Scientist: The target is a mannose-6-phosphate isomerase-like protein of the cupin superfamily, from Actinomycetota, possibly one domain of it: MSRTAAPLSLSALVELVQDLAADPSTWAPRLERHPDRRWWTRLAGDDTVDVWLITWPGGGSTDLHDHGSSSAAFTVVEGVLEEVRPEPSGGLEAADLREGQVQWVAPGVVHDVRNATSTPAASIHAYSPPLEQMTYYRRAPGGLEPAYTITGDEPEQAW

The starting design is a 63-residue minibinder: MTRKQRKQLRIARRHLAYLKERRDAGENVETPESMIRDVEAAIRDFLEEIARGGEPEQSRPII

Here is the predicted structure of the unmutated complex.
Amino acid sequence: MSRTAAPLSLSALVELVQDLAADPSTWAPRLERHPDRRWWTRLAGDDTVDVWLITWPGGGSTDLHDHGSSSAAFTVVEGVLEEVRPEPSGGLEAADLREGQVQWVAPGVVHDVRNATSTPAASIHAYSPPLEQMTYYRRAPGGLEPAYTITGDEPEQAW
Amino acid sequence: MTRKQRKQLRIARRHLAYLKERRDAGENVETPESMIRDVEAAIRDFLEEIARGGEPEQSRPII
């Protein structure tokens, strides 16, 4: 059996996070809420997909980033999160995700996710293929420009 | 510490350095400070688990 698997489609990722969210026994016993930092743990993972549970204190955020070549889907299981995306016009557009709502993120799409409330939130995130790269962006007069890239494939010899 | 663990820690420390540089530059201070707390806590948890002889949870992805 091949160990190199094709990535899941966006619709498969959406269904996966919806199914996990709908069964609290898969995530609720694992939750840790921290008042001053985000917290995360892996719920599941293989060569094809990685699934994370994330908790968000009030004011917690990720800043503008992408997921490299990975597709993503996430759903809110507690509280409310705000997703921010760039508009074609060059500004940013925000939308709330409430419990039971799911968002998908195509490869290369830039977004920011934050808990803009004072109440704790939690979400389930799935990525396919598993995350290997994230680029963070800053705003500039011409739009967004890459500012920093995290990658899991570091050279064996680092200087 | 294993080679994989050293790599994970290096990646987290580089990310932290970037966040601190951004904070010191004065842009969007609330977001960098929030993420600094996240990454500092993740590094602390990672090192504490290693000290206990366990396998730390991965500090990635920071999303």

Where do they meet?

Colleague: The binder's first helix lies along the target's Tyr148 and Glu154, its second runs past the target's Asp63, Arg37 and Arg38, and its tail reaches strands bearing the target's Trp40 and Ile54. Every structure and outcome here is predicted by a model, not measured. Each variant is built on the best design so far and compared with it.

Scientist: Binder Lys7, in the first helix, hydrogen-bonds to the backbone of target Gly152 and rests against Glu154. Does K7M loosen the hold?

Colleague: Yes, the predicted hold weakens. Methionine lies against the target's Asp153, Glu154 and Trp159 but cannot make that hydrogen bond. This acidic loop probably prefers a positive charge.

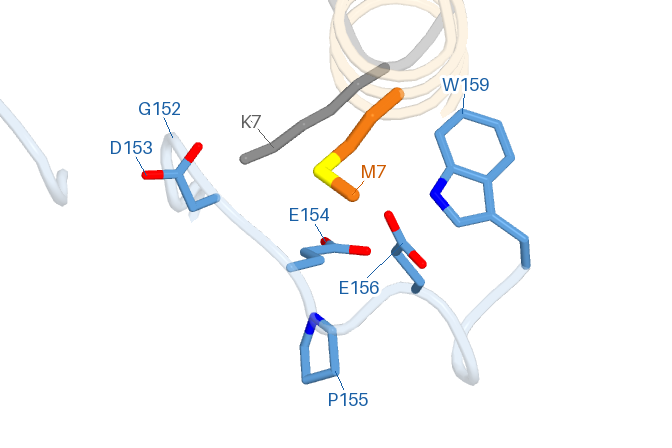
K7M beside target Gly152, Asp153, Glu154 and Trp159, with the old side chain gray, the new one orange and target residues blue. Throughout, dashed lines are the polar contacts of just the one model drawn; the text follows the consensus of the predictions, so the two can differ.

Scientist: Binder Arg37, in the second helix, hydrogen-bonds to the backbone of target Asp36. Should I worry about R37H?

Colleague: Yes, binding is predicted to be far worse. Histidine only grazes the target's Asp36 and Arg37, and contacts shift along the first helix. Its ring may fit poorly here, though the contacts don't explain so large a drop.

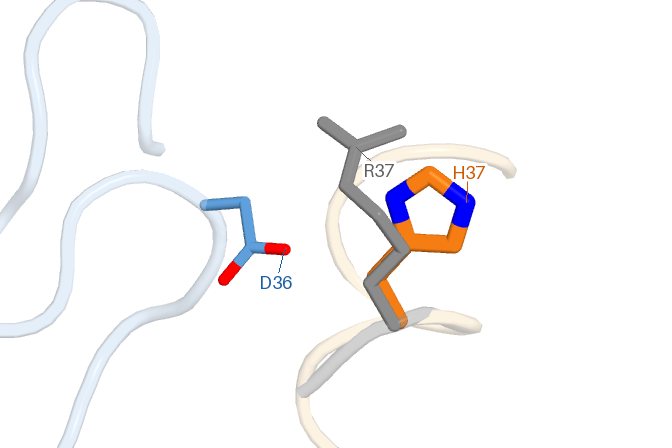
R37H beside target Asp36.

Scientist: Binder Glu57, in the tail, hydrogen-bonds to target Thr41. Say whether E57W raises binding.

Colleague: It doesn't; predicted binding falls. Tryptophan finds no lasting contact, so it seems to give up a polar bond for bulk the target doesn't use.

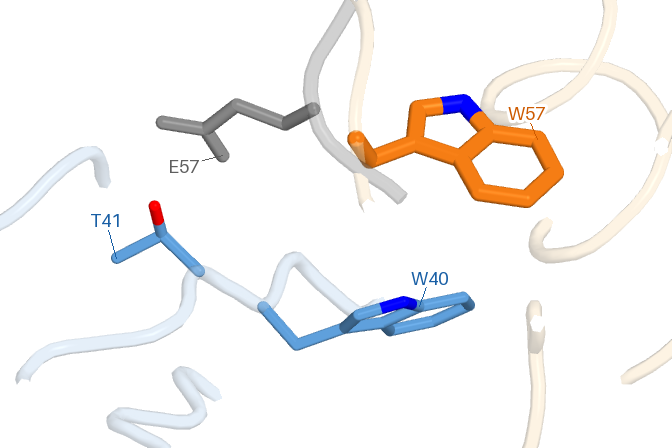
E57W near target Trp40 and Thr41.

Scientist: Binder Tyr18, in the first helix, sits against target Ala147 and Tyr148. Does Y18F reduce the hold?

Colleague: Yes, the modelled hold is reduced. Phenylalanine keeps both neighbours, but binder His15 loses its backbone hydrogen bond to target Tyr148. Removing the hydroxyl may subtly reseat the helix.

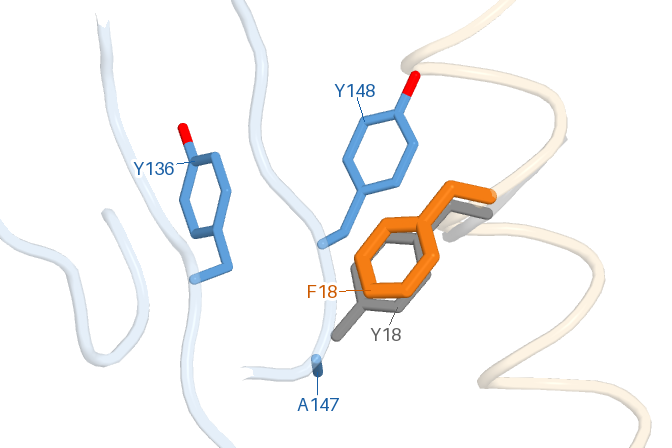
Y18F with target Tyr136, Ala147 and Tyr148.

Scientist: I'm worried about A41D. Binder Ala41, in the second helix, touches target Arg37. Should I be?

Colleague: Yes, predicted binding is much worse, and the binder can't be placed reliably. An acid beside arginine sounds attractive, but this spot may be too tight for a larger, charged group.

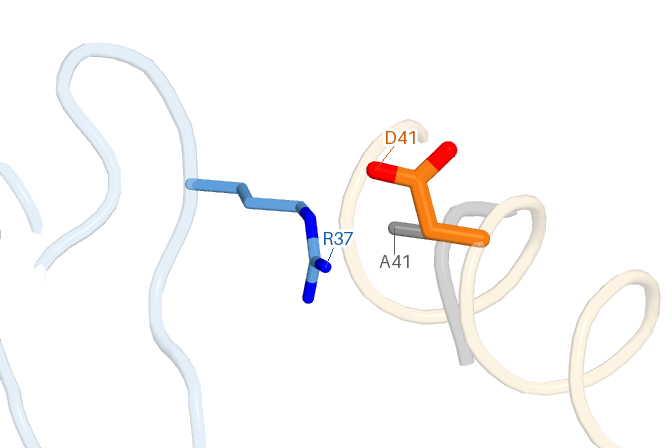
A41D beside target Arg37.

Scientist: Binder Ser34, on the same helix, just brushes target Gly59, Gly60 and Ser61. Does S34Q raise binding?

Colleague: It doesn't; it lowers predicted binding sharply. Glutamine presses on target Gly60, and binder Arg14 loses its backbone bond to target Tyr148. The glycine loop probably leaves little room.

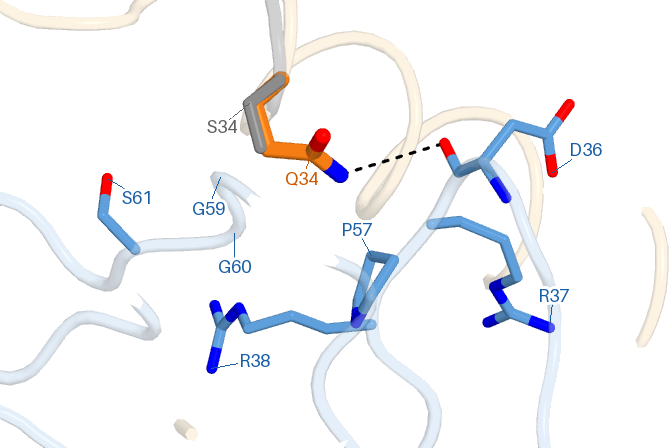
S34Q with nearby target residues, including Gly59, Gly60 and Ser61.

Scientist: Binder Asp45, further along that helix, forms a salt bridge with target Arg37. Does D45Q weaken the grip?

Colleague: Yes, the computed grip is weaker. Glutamine still hydrogen-bonds to that arginine, which suggests the negative charge itself matters.

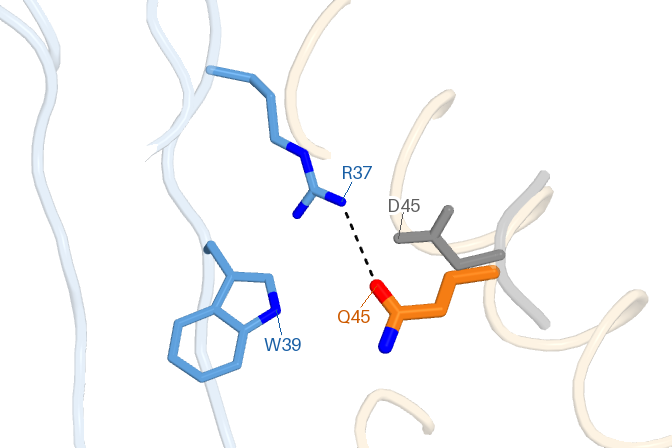
D45Q with target Arg37 and Trp39.

Scientist: Binder Ile62, in the tail, leans on target Trp40. Could I62P wreck binding?

Colleague: No, it is predicted to enhance it, and this becomes the best design so far. Proline nestles against the target's Trp40, Trp52 and Ile54, while binder Gln58 also reaches Trp52. Proline rings pack well on aromatic faces, and this one may also steady the tail.

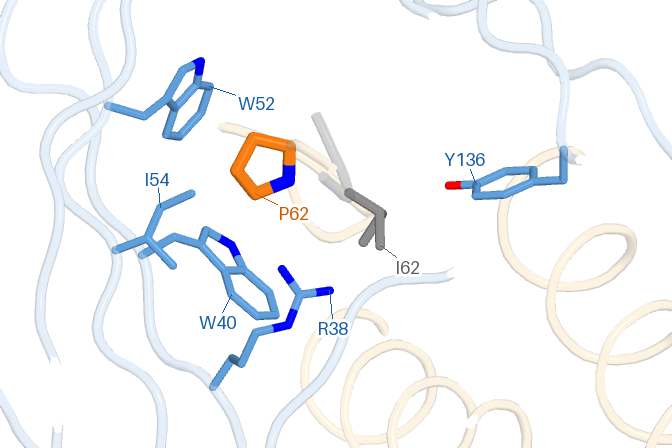
I62P with surrounding target residues, including Trp40, Trp52 and Ile54.

Scientist: Next door, binder Pro61 lies on target Trp40. Say whether P61F raises binding.

Colleague: It doesn't; the prediction is worse. Phenylalanine settles elsewhere, among the target's Leu131, Glu132, Met134, Ile150 and Thr151, and binder Pro62 leaves target Trp52 and Ile54. The new packing apparently doesn't repay displacing the tail.

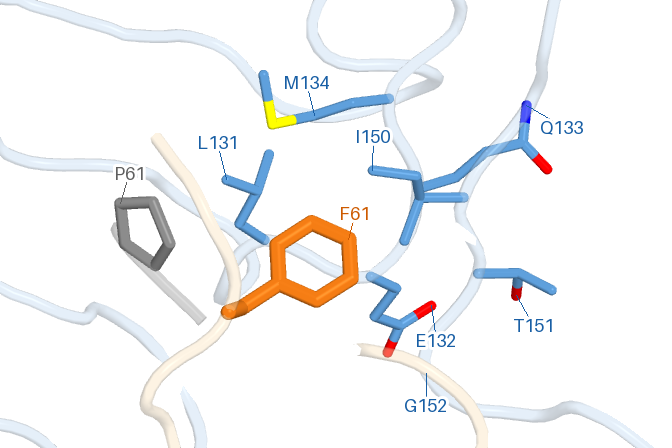
P61F near target Leu131, Met134, Ile150 and Thr151, with the old binder laid onto the new pose.

Scientist: Binder Arg14, in the first helix, has a backbone hydrogen bond to target Tyr148. Does R14E reduce the hold?

Colleague: No, the predicted hold is about the same, and arginine stays. Glutamate only skims that tyrosine, so neither the bond nor the positive charge looks essential.

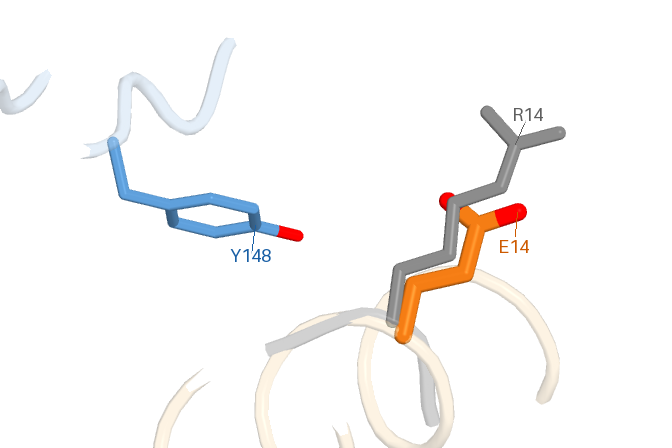
R14E beside target Tyr148.

Scientist: Binder Glu57 now only lightly touches target Thr41, Arg42 and Trp52. Is E57D cause for concern?

Colleague: Yes, binding is expected to worsen. Aspartate grazes target Arg42 and Trp52, while binder Gln58 loses target Trp52 and binder Ile63 loses target Met134. With tryptophan also faring worse, glutamate's combination of reach and polarity may be what suits this position.

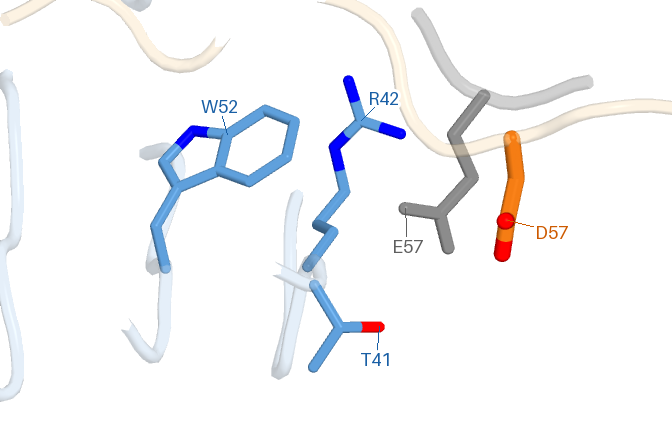
E57D with target Thr41, Arg42 and Trp52.

Scientist: Binder Pro32, early in the second helix, has no stable target contact. Does P32A raise binding?

Colleague: It doesn't; predicted binding is essentially flat, and the mutation isn't kept. Alanine stays clear of the target too, and the contact shifts elsewhere seem to matter little.

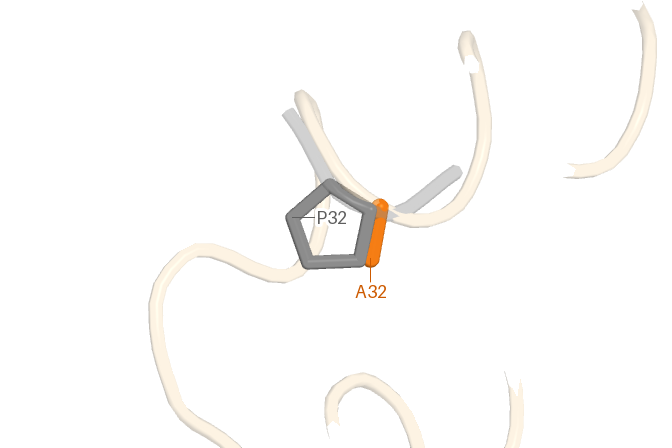
P32A, with no target residue close enough to draw.

Scientist: Binder Arg22, in the first helix, makes a salt bridge with target Asp63. Does R22L loosen the hold?

Colleague: Yes, in the model it does. Leucine hardly reaches the aspartate, and binder Tyr18 slips off target Ala147. The charge pair probably helps pin this end of the helix.

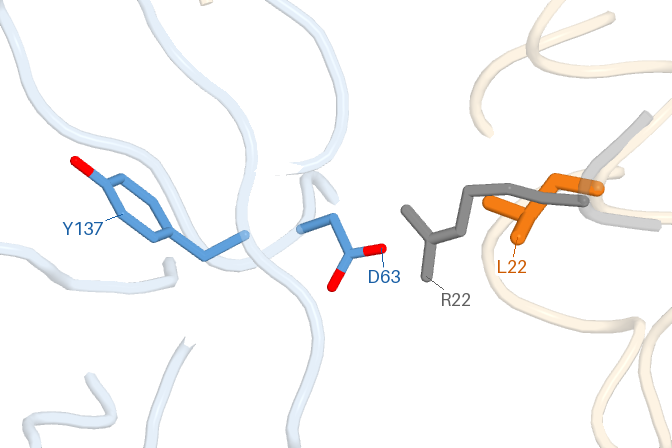
R22L with target Asp63 and Tyr137.

Scientist: Binder Asp38, in the second helix, forms a salt bridge with target Arg38, hydrogen-bonds to its backbone and touches target Trp40. Should D38W worry me?

Colleague: Yes, predicted binding drops steeply, with no dependable placement of the binder. Tryptophan cannot supply the charge and is probably too large.

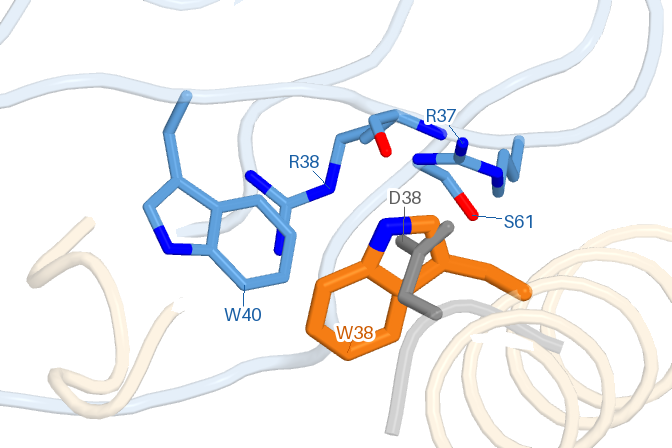
D38W with target Arg37, Arg38, Trp40 and Ser61.

Scientist: Now take Q8Y, Y18F, D38E and D45N together. Binder Gln8, in the first helix, has no lasting contact. Binder Tyr18 rests on target Ala147 and Tyr148, while binder Asp38 and Asp45 pair with target Arg38 and Arg37 respectively. Say whether the set raises binding.

Colleague: It doesn't; the prediction is far worse, and the binder's position is uncertain. Lengthening one acid and neutralising the other may disturb both salt bridges, and Y18F already fares worse alone, but the blame can't be assigned to one mutation.

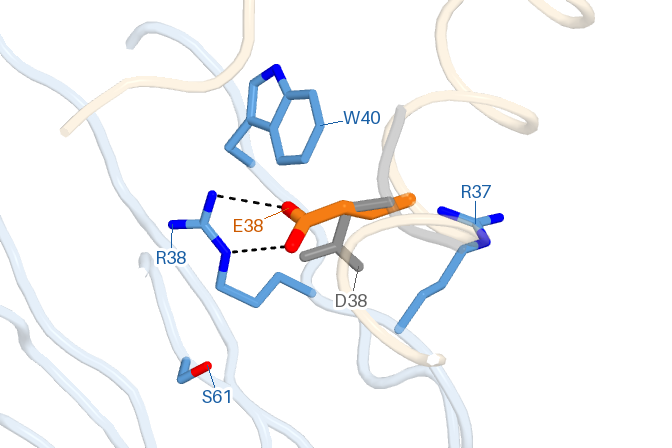
D38E, one of this variant's mutations, with target Arg37, Arg38, Trp40 and Ser61.

Scientist: Binder Ile63 ends the tail, touching target Ile54, Thr62, Tyr127 and Met134, with a backbone hydrogen bond to target Arg38. Does I63Q reduce the hold?

Colleague: Yes, the predicted hold is reduced. The new residue hydrogen-bonds with the target's His67, Tyr127 and Tyr136, and touches Thr62, His65 and Met134, but leaves Ile54. Those polar bonds apparently don't make up for lost hydrophobic packing.

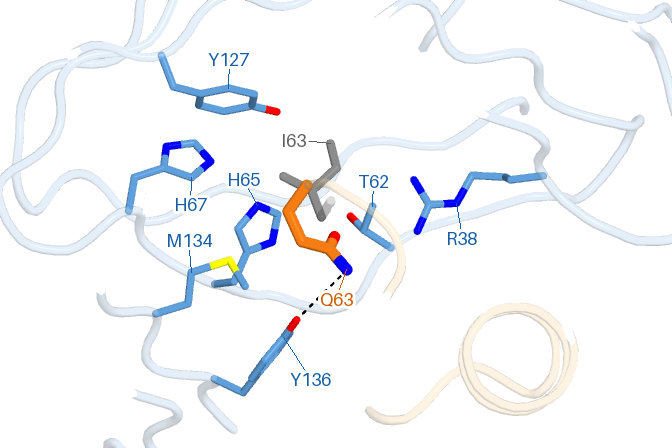
I63Q among target residues including His65, His67, Tyr127, Met134 and Tyr136.

Scientist: Binder Ser59, in the tail, makes no steady contact. Might S59P damage binding?

Colleague: No, predicted binding improves, making this the best design so far. Proline only brushes target Trp40, but binder Glu57 now lies against Trp40 and hydrogen-bonds to target Thr41, although binder Ile63 loses target Tyr127 and Met134. The likely benefit is indirect, from restricting the tail's shape.

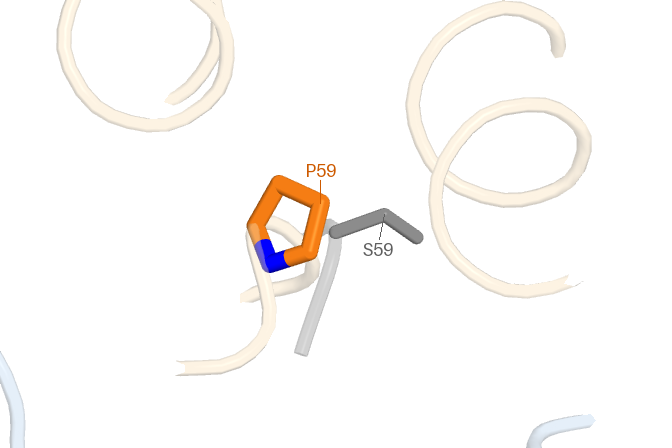
S59P, with no target residue near enough to draw.

Scientist: In this design, binder Arg14 scarcely touches target Tyr148. Does R14E raise binding here?

Colleague: It doesn't; computed binding is again about level, so arginine remains. Glutamate makes the backbone bond to that tyrosine this time, so the bond comes and goes with little apparent effect.

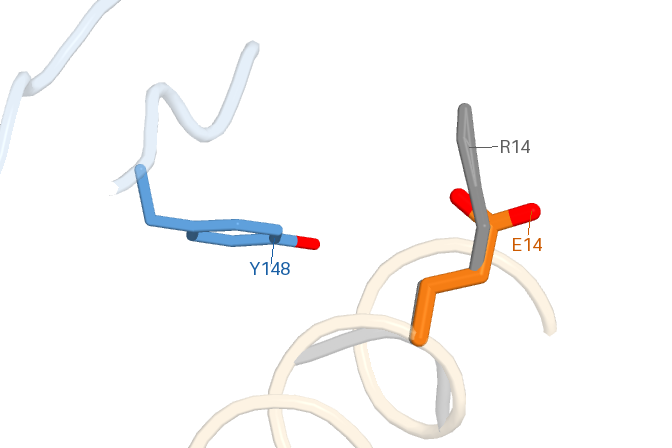
R14E next to target Tyr148.

Scientist: Consider E30A, P32A, R37I and A42G together, all in the binder's second helix. Glu30 and Pro32 have no regular target contact, Arg37 bonds to the backbone of target Asp36, and Ala42 touches target Trp40. Do they weaken the hold?

Colleague: No, the predicted hold becomes firmer, and all four are kept. Both new alanines stay off the target. Binder Ile37 packs against target Arg37, and binder Gly42 grazes target Arg37 and Trp40. Elsewhere, binder Lys7, Asn28 and Arg60 gain hydrogen bonds to target Gly152, Asp63 and Trp40 respectively. Isoleucine may suit the arginine's aliphatic stem better than histidine does, but no single mutation can take the credit. P32A alone makes little difference in an earlier design.

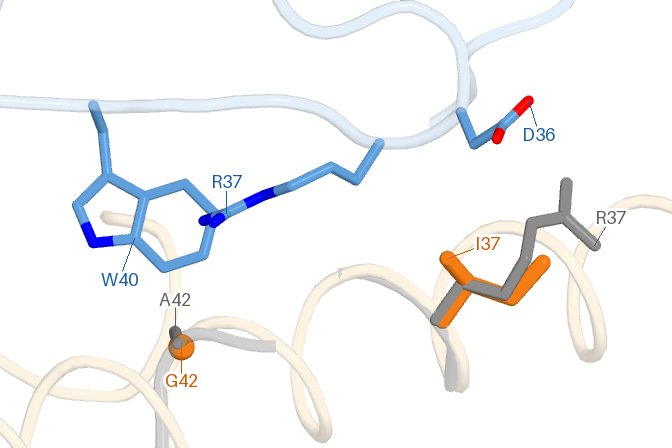
R37I and A42G with target Asp36, Arg37 and Trp40.

Scientist: Which design is best overall?

Colleague: That one, carrying E30A, P32A, R37I, A42G, S59P and I62P. It is predicted to bind far better than the start, with a confidently modelled interface: MTRKQRKQLRIARRHLAYLKERRDAGENVATAESMIIDVEAGIRDFLEEIARGGEPEQPRPPI

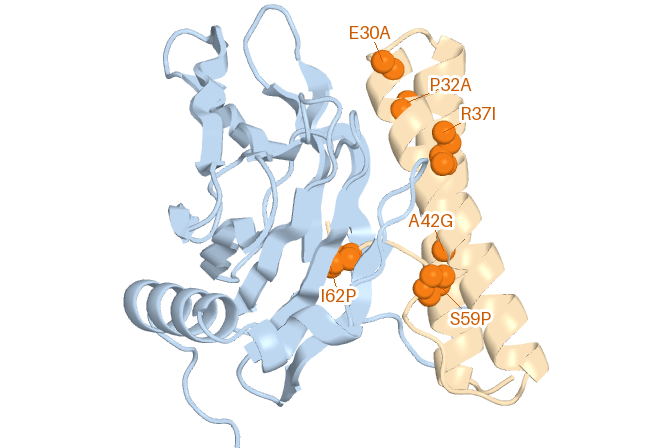
The whole final complex, with the target pale blue, the binder pale orange and side chains that differ from the start as orange spheres.

Scientist: So what does this target want from a binder?

Colleague: The predictions favor matched charges along the helices: binder Asp38 and Asp45 against target Arg38 and Arg37, binder Arg22 against target Asp63, and binder Lys7 at the acidic loop. They favor tyrosine at binder position 18 and small residues at 34 and 41. Binder His15 and Met35 also pack against target Tyr136, though no variant tests them. Binder positions 14 and 32 look tolerant, and isoleucine at 37 is supported only in combination.

In the tail, they favor prolines at 59, 61 and 62 around the target's Trp40, with Pro62 also reaching Trp52 and Ile54, plus glutamate at 57 and a hydrophobic residue at 63. They argue against removing the paired charges, enlarging the small residues facing the target, putting histidine at 37, or placing large aromatic rings at 38, 57 or 61.